The target was the Lsr2 dimerization domain-containing protein from Catellatospora: MATRKLVLTVDDIDGTHPAKTITFGYQGRTYEIDLSDAHASQIHDALAPFIAAARAIDRTCGHKPRTQANRR

The starting design was a minibinder of 92 residues: SRELRRRIDRLERETRRRVPGSPLGARIVVLAAQLREISPRAASFLLGLLSIALDAIEASRRRGGSARDARRIASLLNVTASLTAPARPRAQ

A model of the two together, with the target as the first chain:
Amino acid sequence: MATRKLVLTVDDIDGTHPAKTITFGYQGRTYEIDLSDAHASQIHDALAPFIAAARAIDRTCGHKPRTQANRR
Amino acid sequence: SRELRRRIDRLERETRRRVPGSPLGARIVVLAAQLREISPRAASFLLGLLSIALDAIEASRRRGGSARDARRIASLLNVTASLTAPARPRAQ
């Protein structure tokens, strides 16, 4: 008998499946949740205007400075 | 959990302090209280959304409080409310 591991990701709000892990950062804290496509779409639609108004900052090796050129 | 309760309590206090008299701020306080009744993982995430809403209310007030800002913030709070309340789906 073959045994297979099934990783089932379920929505953290209501337990439905399938779900996927969504991550966002705000004010230095990273948030993570597993959401169905329906819930993920609701959150994306509600957050989209705020994300569009925000500037993305990549603090790794990316070079996207707009103010002063720090060597990293 | 005790850490989650502390985060909820702090959000309620900050909302009352930073945006007093705001109807949208009053909604944040109500929703924050409801986070005590759902799973800690969902509550932690939704606290992040409420923090965004609080900052947005404060920023909007500095800009004169446009109806567009109010609709955007209300939309975020509506989604948060939908995710904190138990779903009662229609019979179809």
């Amino acid at each position: 008998m073959a045994t297979r591991k099934l990783v089932l990701t379920v929505d953290d709000i209501d337990g439905t499946h399938p779900a996927k892990t969504i991550t966002f950062g705000y004010q230095g804290r990273t948030y993570e949740i597993d959401l169905s496509d329906a819930h993920a779409s609701q959150i994306h639609d509600a957050l989209a205007p705020f994300i569009a108004a925000a500037r993305a900052i990549d603090r790794t090796c990316g070079h996207k400075p707009r103010t002063q050129a720090n060597r990293r | 959990s005790r850490e989650l309760r502390r985060r909820i309590d702090r959000l309620e206090r900050e909302t009352r302090r930073r945006v007093p008299g705001s109807p949208l701020g009053a909604r944040i306080v109500v929703l924050a209280a409801q986070l005590r009744e759902i799973s800690p993982r969902a509550a932690s995430f939704l606290l992040g959304l409420l923090s965004i809403a609080l900052d947005a209310i404060e920023a909007s007030r500095r800009r004169g409080g446009s109806a567009r800002d109010a609709r955007r913030i209300a939309s975020l709070l509506n989604v948060t409310a939908s995710l904190t309340a138990p779903a009662r789906p229609r019979a179809q």

Every complex described here was modeled, and every binding outcome is a prediction drawn from those models, not a measurement.

The site combined a strand surface bearing target F24, Y26, Y31 and I33 with a helix bearing target I43, A46, L47 and F50. Acidic target residues, including D12, E32 and D34, bordered this largely hydrophobic patch. The binder covered it with F45, L49, I52 and A56 from helix 3 and I73, L76, V79 and L83 from helix 4. Binder R41 formed a salt bridge with target D12, and binder D55 a hydrogen bond with target Y26. Each round made substitutions in the best design so far, called the template, and was judged against it.

Round 1 made R72N, which was computed to be favorable. In helix 4, the arginine had rested against target P49, whereas the asparagine touched both P49 and F50. A shorter, neutral side chain may have fitted more closely against this part of the target helix. The variant became the template.

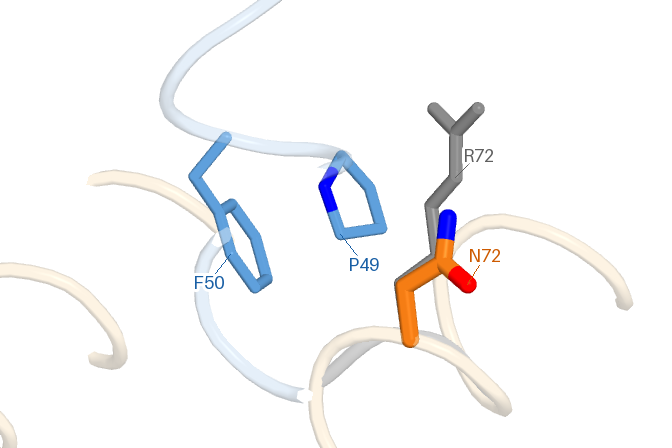
R72N beside target P49 and F50, with the old side chain in gray, the new one in orange and target residues in blue. Throughout, dashed lines are the polar contacts of just the one model drawn; some don't hold up in repeat predictions, and the text doesn't count them.

Round 2 combined F45N+V79I+L83H, with a large predicted loss. Binder F45 had lain among target F24, Y31, E32, I33 and I43, while V79 met the target helix and L83 met target I13, H39 and I43. The variant could not be placed reliably on the target. Putting polar groups into hydrophobic surroundings at 45 and 83 was a plausible cause, though the substitutions were not tested separately.

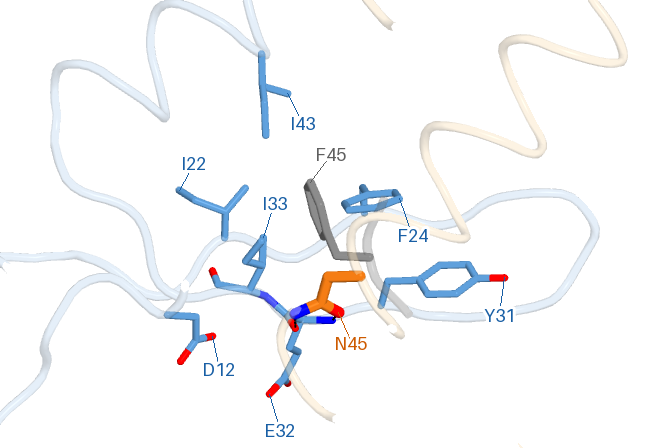
F45N among target D12, I22, F24, Y31, E32, I33 and I43.

In round 3, I52H sent computed binding sharply down. The helix 3 isoleucine had nestled among target F24, Y26 and F50, and with histidine no dependable binding mode emerged. Histidine's flat, polar ring probably suited this aromatic pocket poorly, since burying its nitrogens without hydrogen-bond partners is costly.

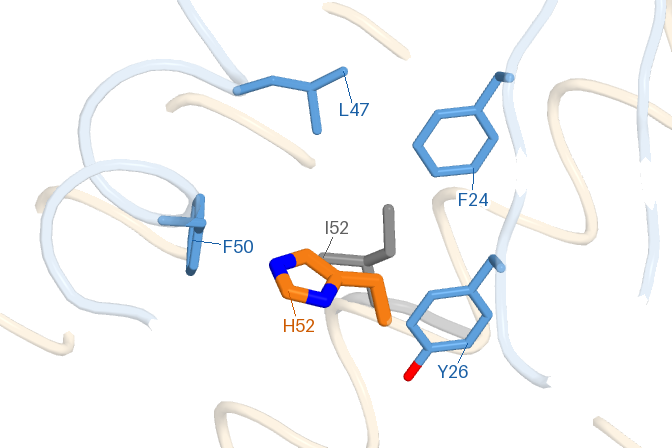
I52H with target F24, Y26, L47 and F50.

Round 4 introduced I73K+S82T in helix 4, a pair expected to hurt severely. Binder I73 had leaned on target F50, whereas S82 only grazed target Q42. The modeled complex was too uncertain to supply new contacts. A charge beside F50 seemed a likelier cause than an added methyl group at the periphery, but either could have contributed.

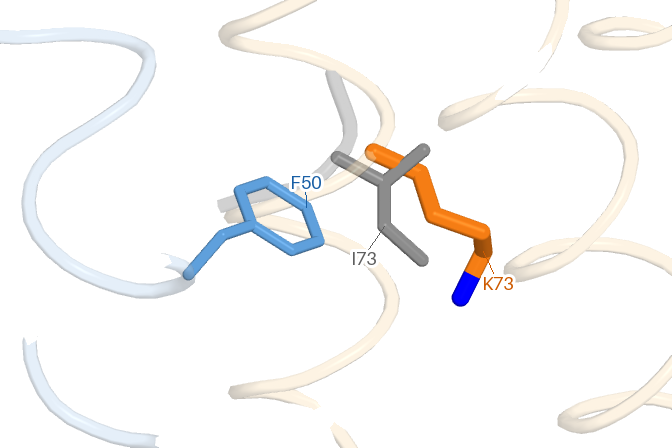
I73K next to target F50.

For D55W+L76I, in round 5, the result was a predicted loss. Tryptophan at 55 lay against target Q27 and gave up the aspartate's hydrogen bond to target Y26. At 76, isoleucine kept target F50 but exchanged L47 for A46, and binder I73 lost its hold on F50. A new hydrogen bond from binder R7 to target Y31 apparently did not make up for the missing polar contact and shifted packing.

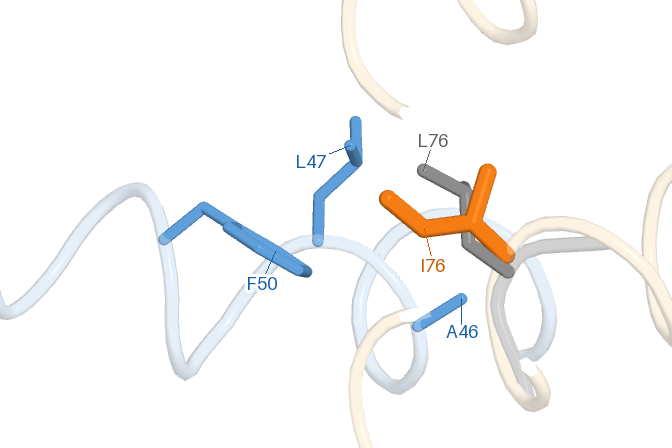
L76I against target A46, L47 and F50.

Round 6 tested F45Y+S75L+V79I and was computed to be strongly unfavorable. Tyrosine added a hydroxyl to the ring that had sat by target F24 and I33, leucine enlarged a serine that had just brushed target A46, and isoleucine added bulk near target Q42 and I43. Crowding or a buried hydroxyl could explain the result, but there was no trustworthy complex in which to check.

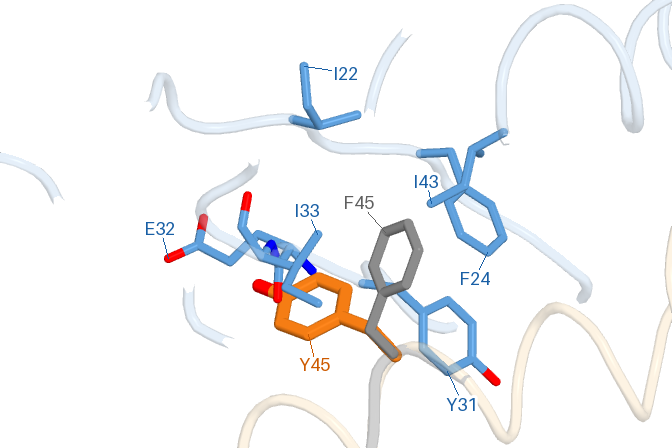
F45Y, with the variant laid onto the template's pose, among target I22, F24, Y31, E32, I33 and I43.

With E3L+A56I+V79F in round 7, computed binding again fell steeply. Binder E3, in helix 1, had no lasting contact with the target, but A56 faced target F50 and V79 faced target Q42, I43 and A46. The variant's position on the target was unresolved. Larger side chains at these close contacts may have held the surfaces apart, despite being hydrophobic.

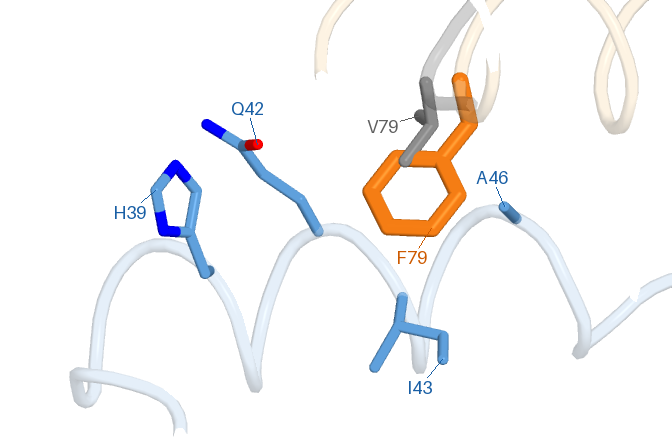
V79F with target H39, Q42, I43 and A46.

Round 8 paired I52Y+L83K and gave a large predicted loss. Tyrosine brought a bulky ring to the aromatic pocket that I52 had filled, and lysine brought a charge to where L83 had covered target I13 and I43. No convincing arrangement of the chains was found. As with histidine, a ring at 52 may have fitted badly, although the lysine could also have been responsible.

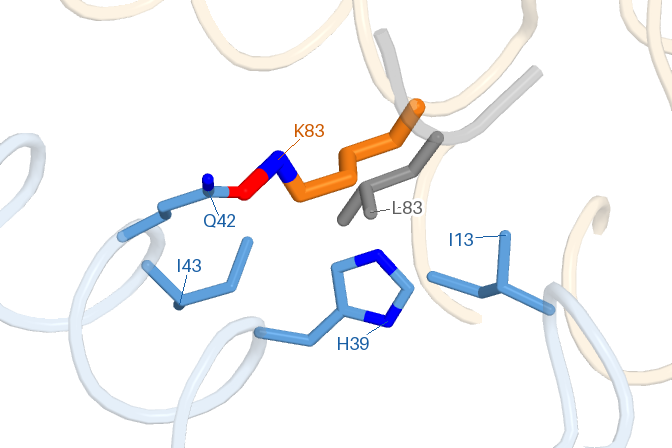
L83K near target I13, H39, Q42 and I43.

In round 9, D9E+G48A left computed binding essentially unchanged. Position 9, in helix 1, made no persistent contact in either form. In helix 3, the new alanine methyl reached target F24 and Y31, which glycine had scarcely met, but binder F45 lost target Y31 and binder L49 lost target F24. Packing seemed to have been redistributed without net benefit, and the template was kept.

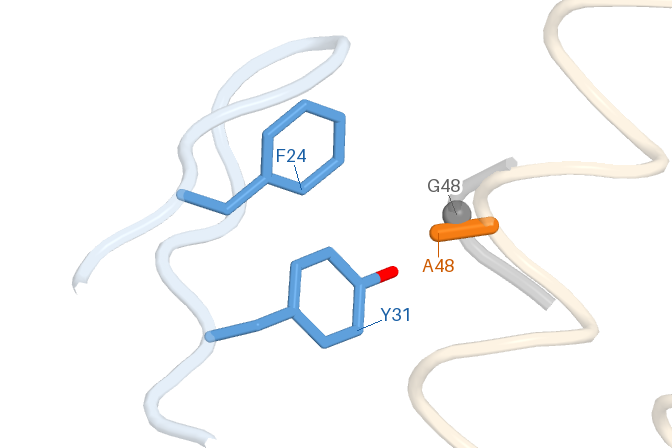
G48A beside target F24 and Y31.

Round 10 made R7A+F45I, which was expected to hurt greatly. Removing R7 from helix 1 eliminated a positive charge close to target R29, in principle a relief. Isoleucine, however, lacked the reach and flat face that F45 had offered the target strands. The variant had no well-defined bound structure. The result suggested, without isolating it, that position 45 needed more than hydrophobicity.

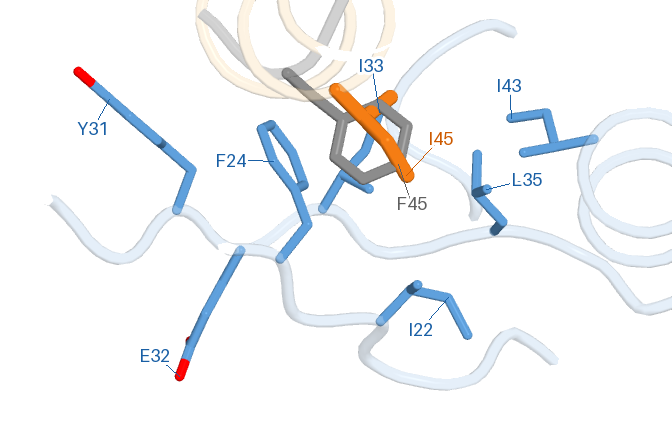
F45I among target I22, F24, Y31, E32, I33, L35 and I43.

The substitutions of round 11, L49F+D55V, were computed to be highly unfavorable. Both lay in helix 3, where L49 had fitted against target F24 and L47 and D55 had bonded to target Y26. New contacts could not be assigned with confidence. Phenylalanine may have overfilled the leucine's space, and a valine side chain could not replace the hydrogen bond.

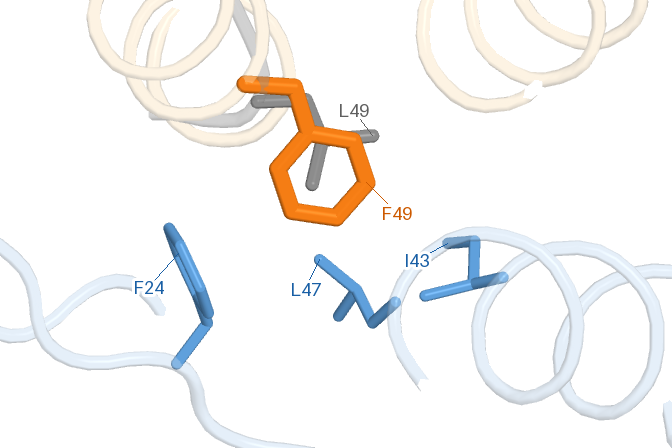
L49F with target F24, I43 and L47.

Round 12 tested A56L alone, and computed binding went down. Leucine touched target F50 as alanine had, but binder L49 parted from target L47 and binder L76 from F50. The larger side chain probably displaced its neighbors, a reading consistent with the isoleucine tried here in round 7.

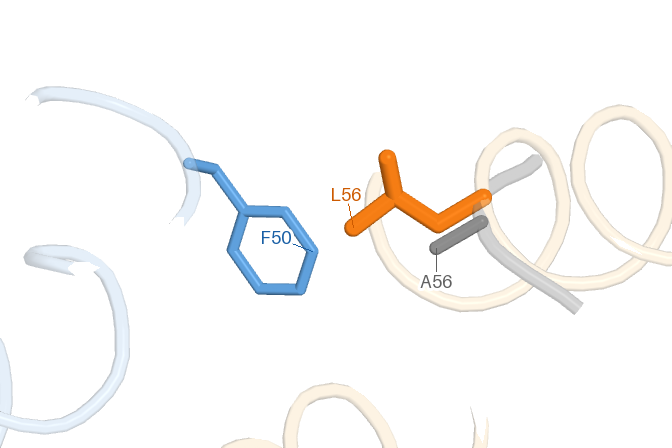
A56L facing target F50.

Round 13 introduced S44N+P89A and produced a large predicted gain. Direct contacts did not explain it: position 44 in helix 3 only skimmed target Y31 before and after, and position 89 had no stable partner. Near the end of helix 4, however, binder A87 now met target I13, while binder R90 lay against target D14 and hydrogen-bonded to the backbone of target D12. Because proline interrupts helical hydrogen bonding, its removal may have let this segment settle onto the target loop. Neither substitution was isolated, and both entered the template.

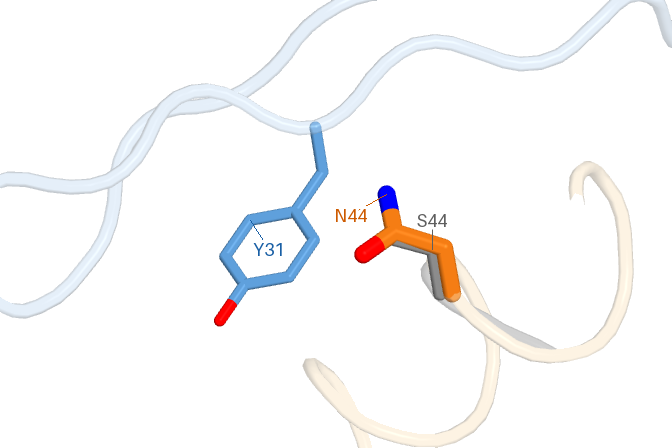
S44N next to target Y31.

In round 14, A42T+R61Q+P86Q was expected to help. Threonine at 42, in helix 3, hydrogen-bonded to the backbone of target D12, where alanine had made only glancing contact. Glutamine at 86 preserved the proline's packing with target I13 and added a hydrogen bond to target H39, while position 61 remained outside the interface. Binder R41 also gained packing with target E32, and D55 a bond to target Q27, although R41, V79 and A87 each lost some other packing. Better polar pairing around the hydrophobic patch may have supplied the gain. All three substitutions were carried forward.

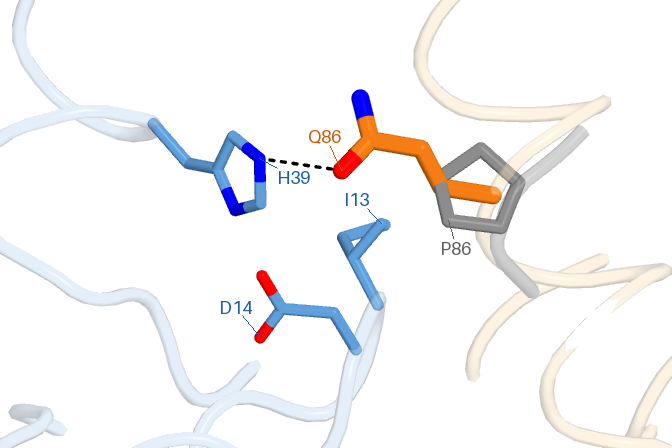
P86Q with target I13, D14 and H39.

Round 15 made N44I+N72V, for a predicted loss. The new side chains kept the asparagines' partners, target Y31 for position 44 and target P49 and F50 for position 72. Elsewhere, binder R41 lost packing with target E32, I52 lost target L47, and D55 lost its bond to target Q27. Isoleucine and valine both branch close to the backbone, which may have nudged the helices out of their earlier fit.

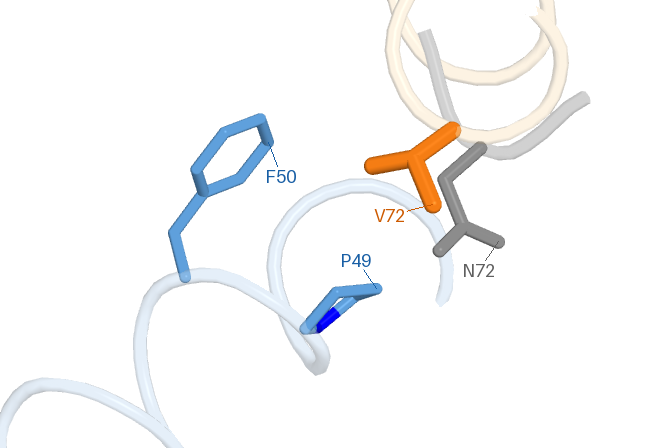
N72V beside target P49 and F50.

D55M, in round 16, was computed to be unfavorable. Aspartate had hydrogen-bonded to target Y26 and Q27, whereas methionine merely grazed target T60, and the salt bridge from binder R41 to target E32 also disappeared. New contacts, including a salt bridge from binder E3 to target R29, did not compensate. Together with the tryptophan and valine variants, this pointed to a need for a hydrogen-bond acceptor at 55.

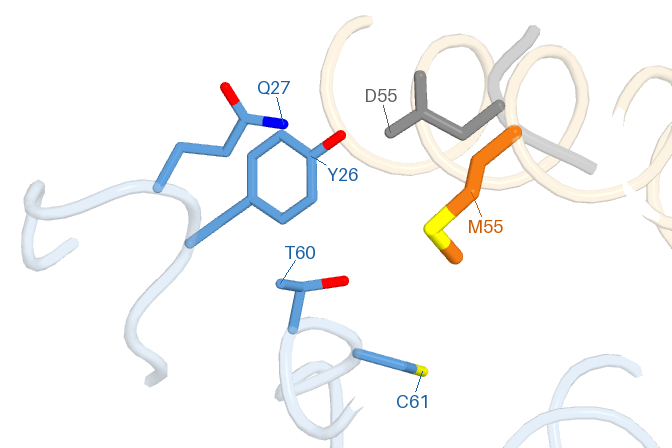
D55M with target Y26, Q27, T60 and C61.

Round 17 tested T42K, and computed binding dropped markedly. Lysine kept the bond to the backbone of target D12 and also lay against that residue. Binder R41 shifted its packing from target E32 to D12, and binder R90 lost its bond to the D12 backbone. These modest changes did not fully explain so large a loss. A long cation beside R41 may have crowded the site, even with an acidic partner nearby.

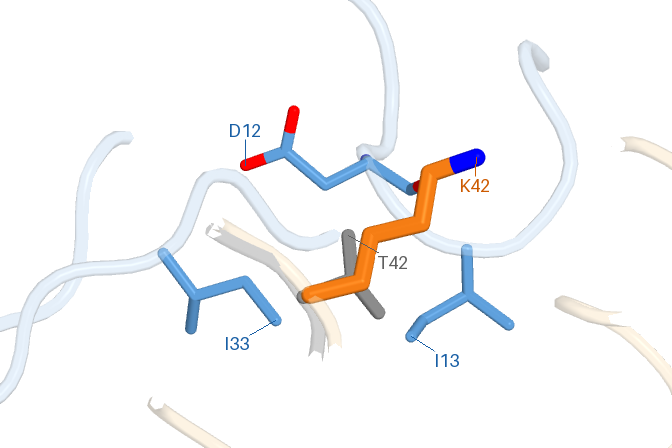
T42K near target D12, I13 and I33.

Round 18 combined I52V+Q86P and was predicted to be roughly neutral. Valine retained the isoleucine's contacts with target F24, Y26 and L47 and also touched F50. Proline kept target I13 but gave up the bond to H39, and binder T42 and R90 lost their bonds to the target D12 backbone. Either both substitutions were mild or their effects offset each other, so those hydrogen bonds did not appear indispensable. The template stayed as it was.

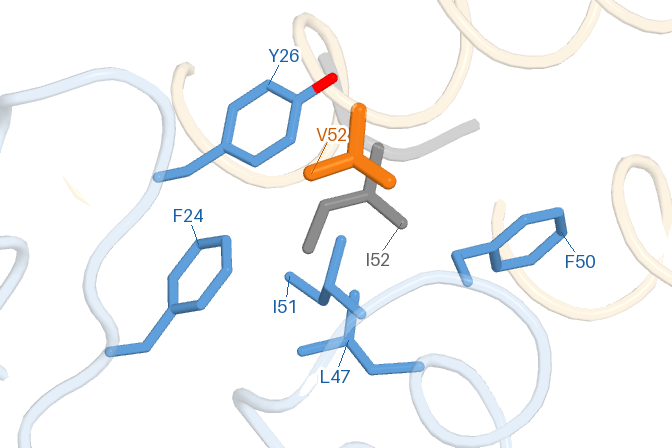
I52V among target F24, Y26, L47, F50 and I51.

The best design overall was the template from round 14, carrying A42T+S44N+R61Q+R72N+P86Q+P89A. Its interface was modeled with confidence, and it represented a large predicted gain over the start.

Its sequence was: SRELRRRIDRLERETRRRVPGSPLGARIVVLAAQLREISPRTANFLLGLLSIALDAIEASQRRGGSARDARNIASLLNVTASLTAQARARAQ

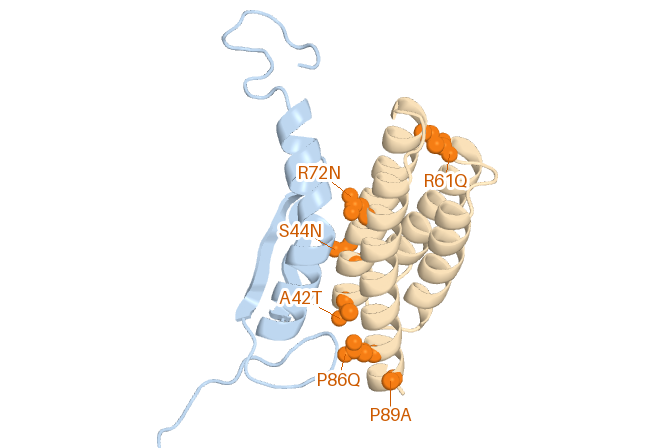
The whole final complex, with the target in pale blue, the binder in pale orange and side chains that differ from the start as orange spheres.

For this target, the predictions favored a closely fitted hydrophobic face on binder helices 3 and 4. It comprised phenylalanine at 45 against target F24, I33 and I43, a compact aliphatic residue at 52 against target F24 and Y26, and a small alanine at 56 against target F50. Binder L49, I73, L76, V79 and L83 completed the face, although they were varied only in combinations.

Around that core, the predictions favored polar side chains with specific partners: aspartate at 55 for target Y26 and Q27, asparagine at 72 beside target P49 and F50, and arginine at 41 for target D12, E32 and D34. Binder T42, N44, Q86 and A89 belonged to favorable combinations, which left R90 lying along the target loop at D12 to G15. The changes to avoid, by the same predictions, were polar or charged groups in the core, extra bulk at 56 and probably at 49 and 79, hydrophobic replacements for D55, and lysine at 42.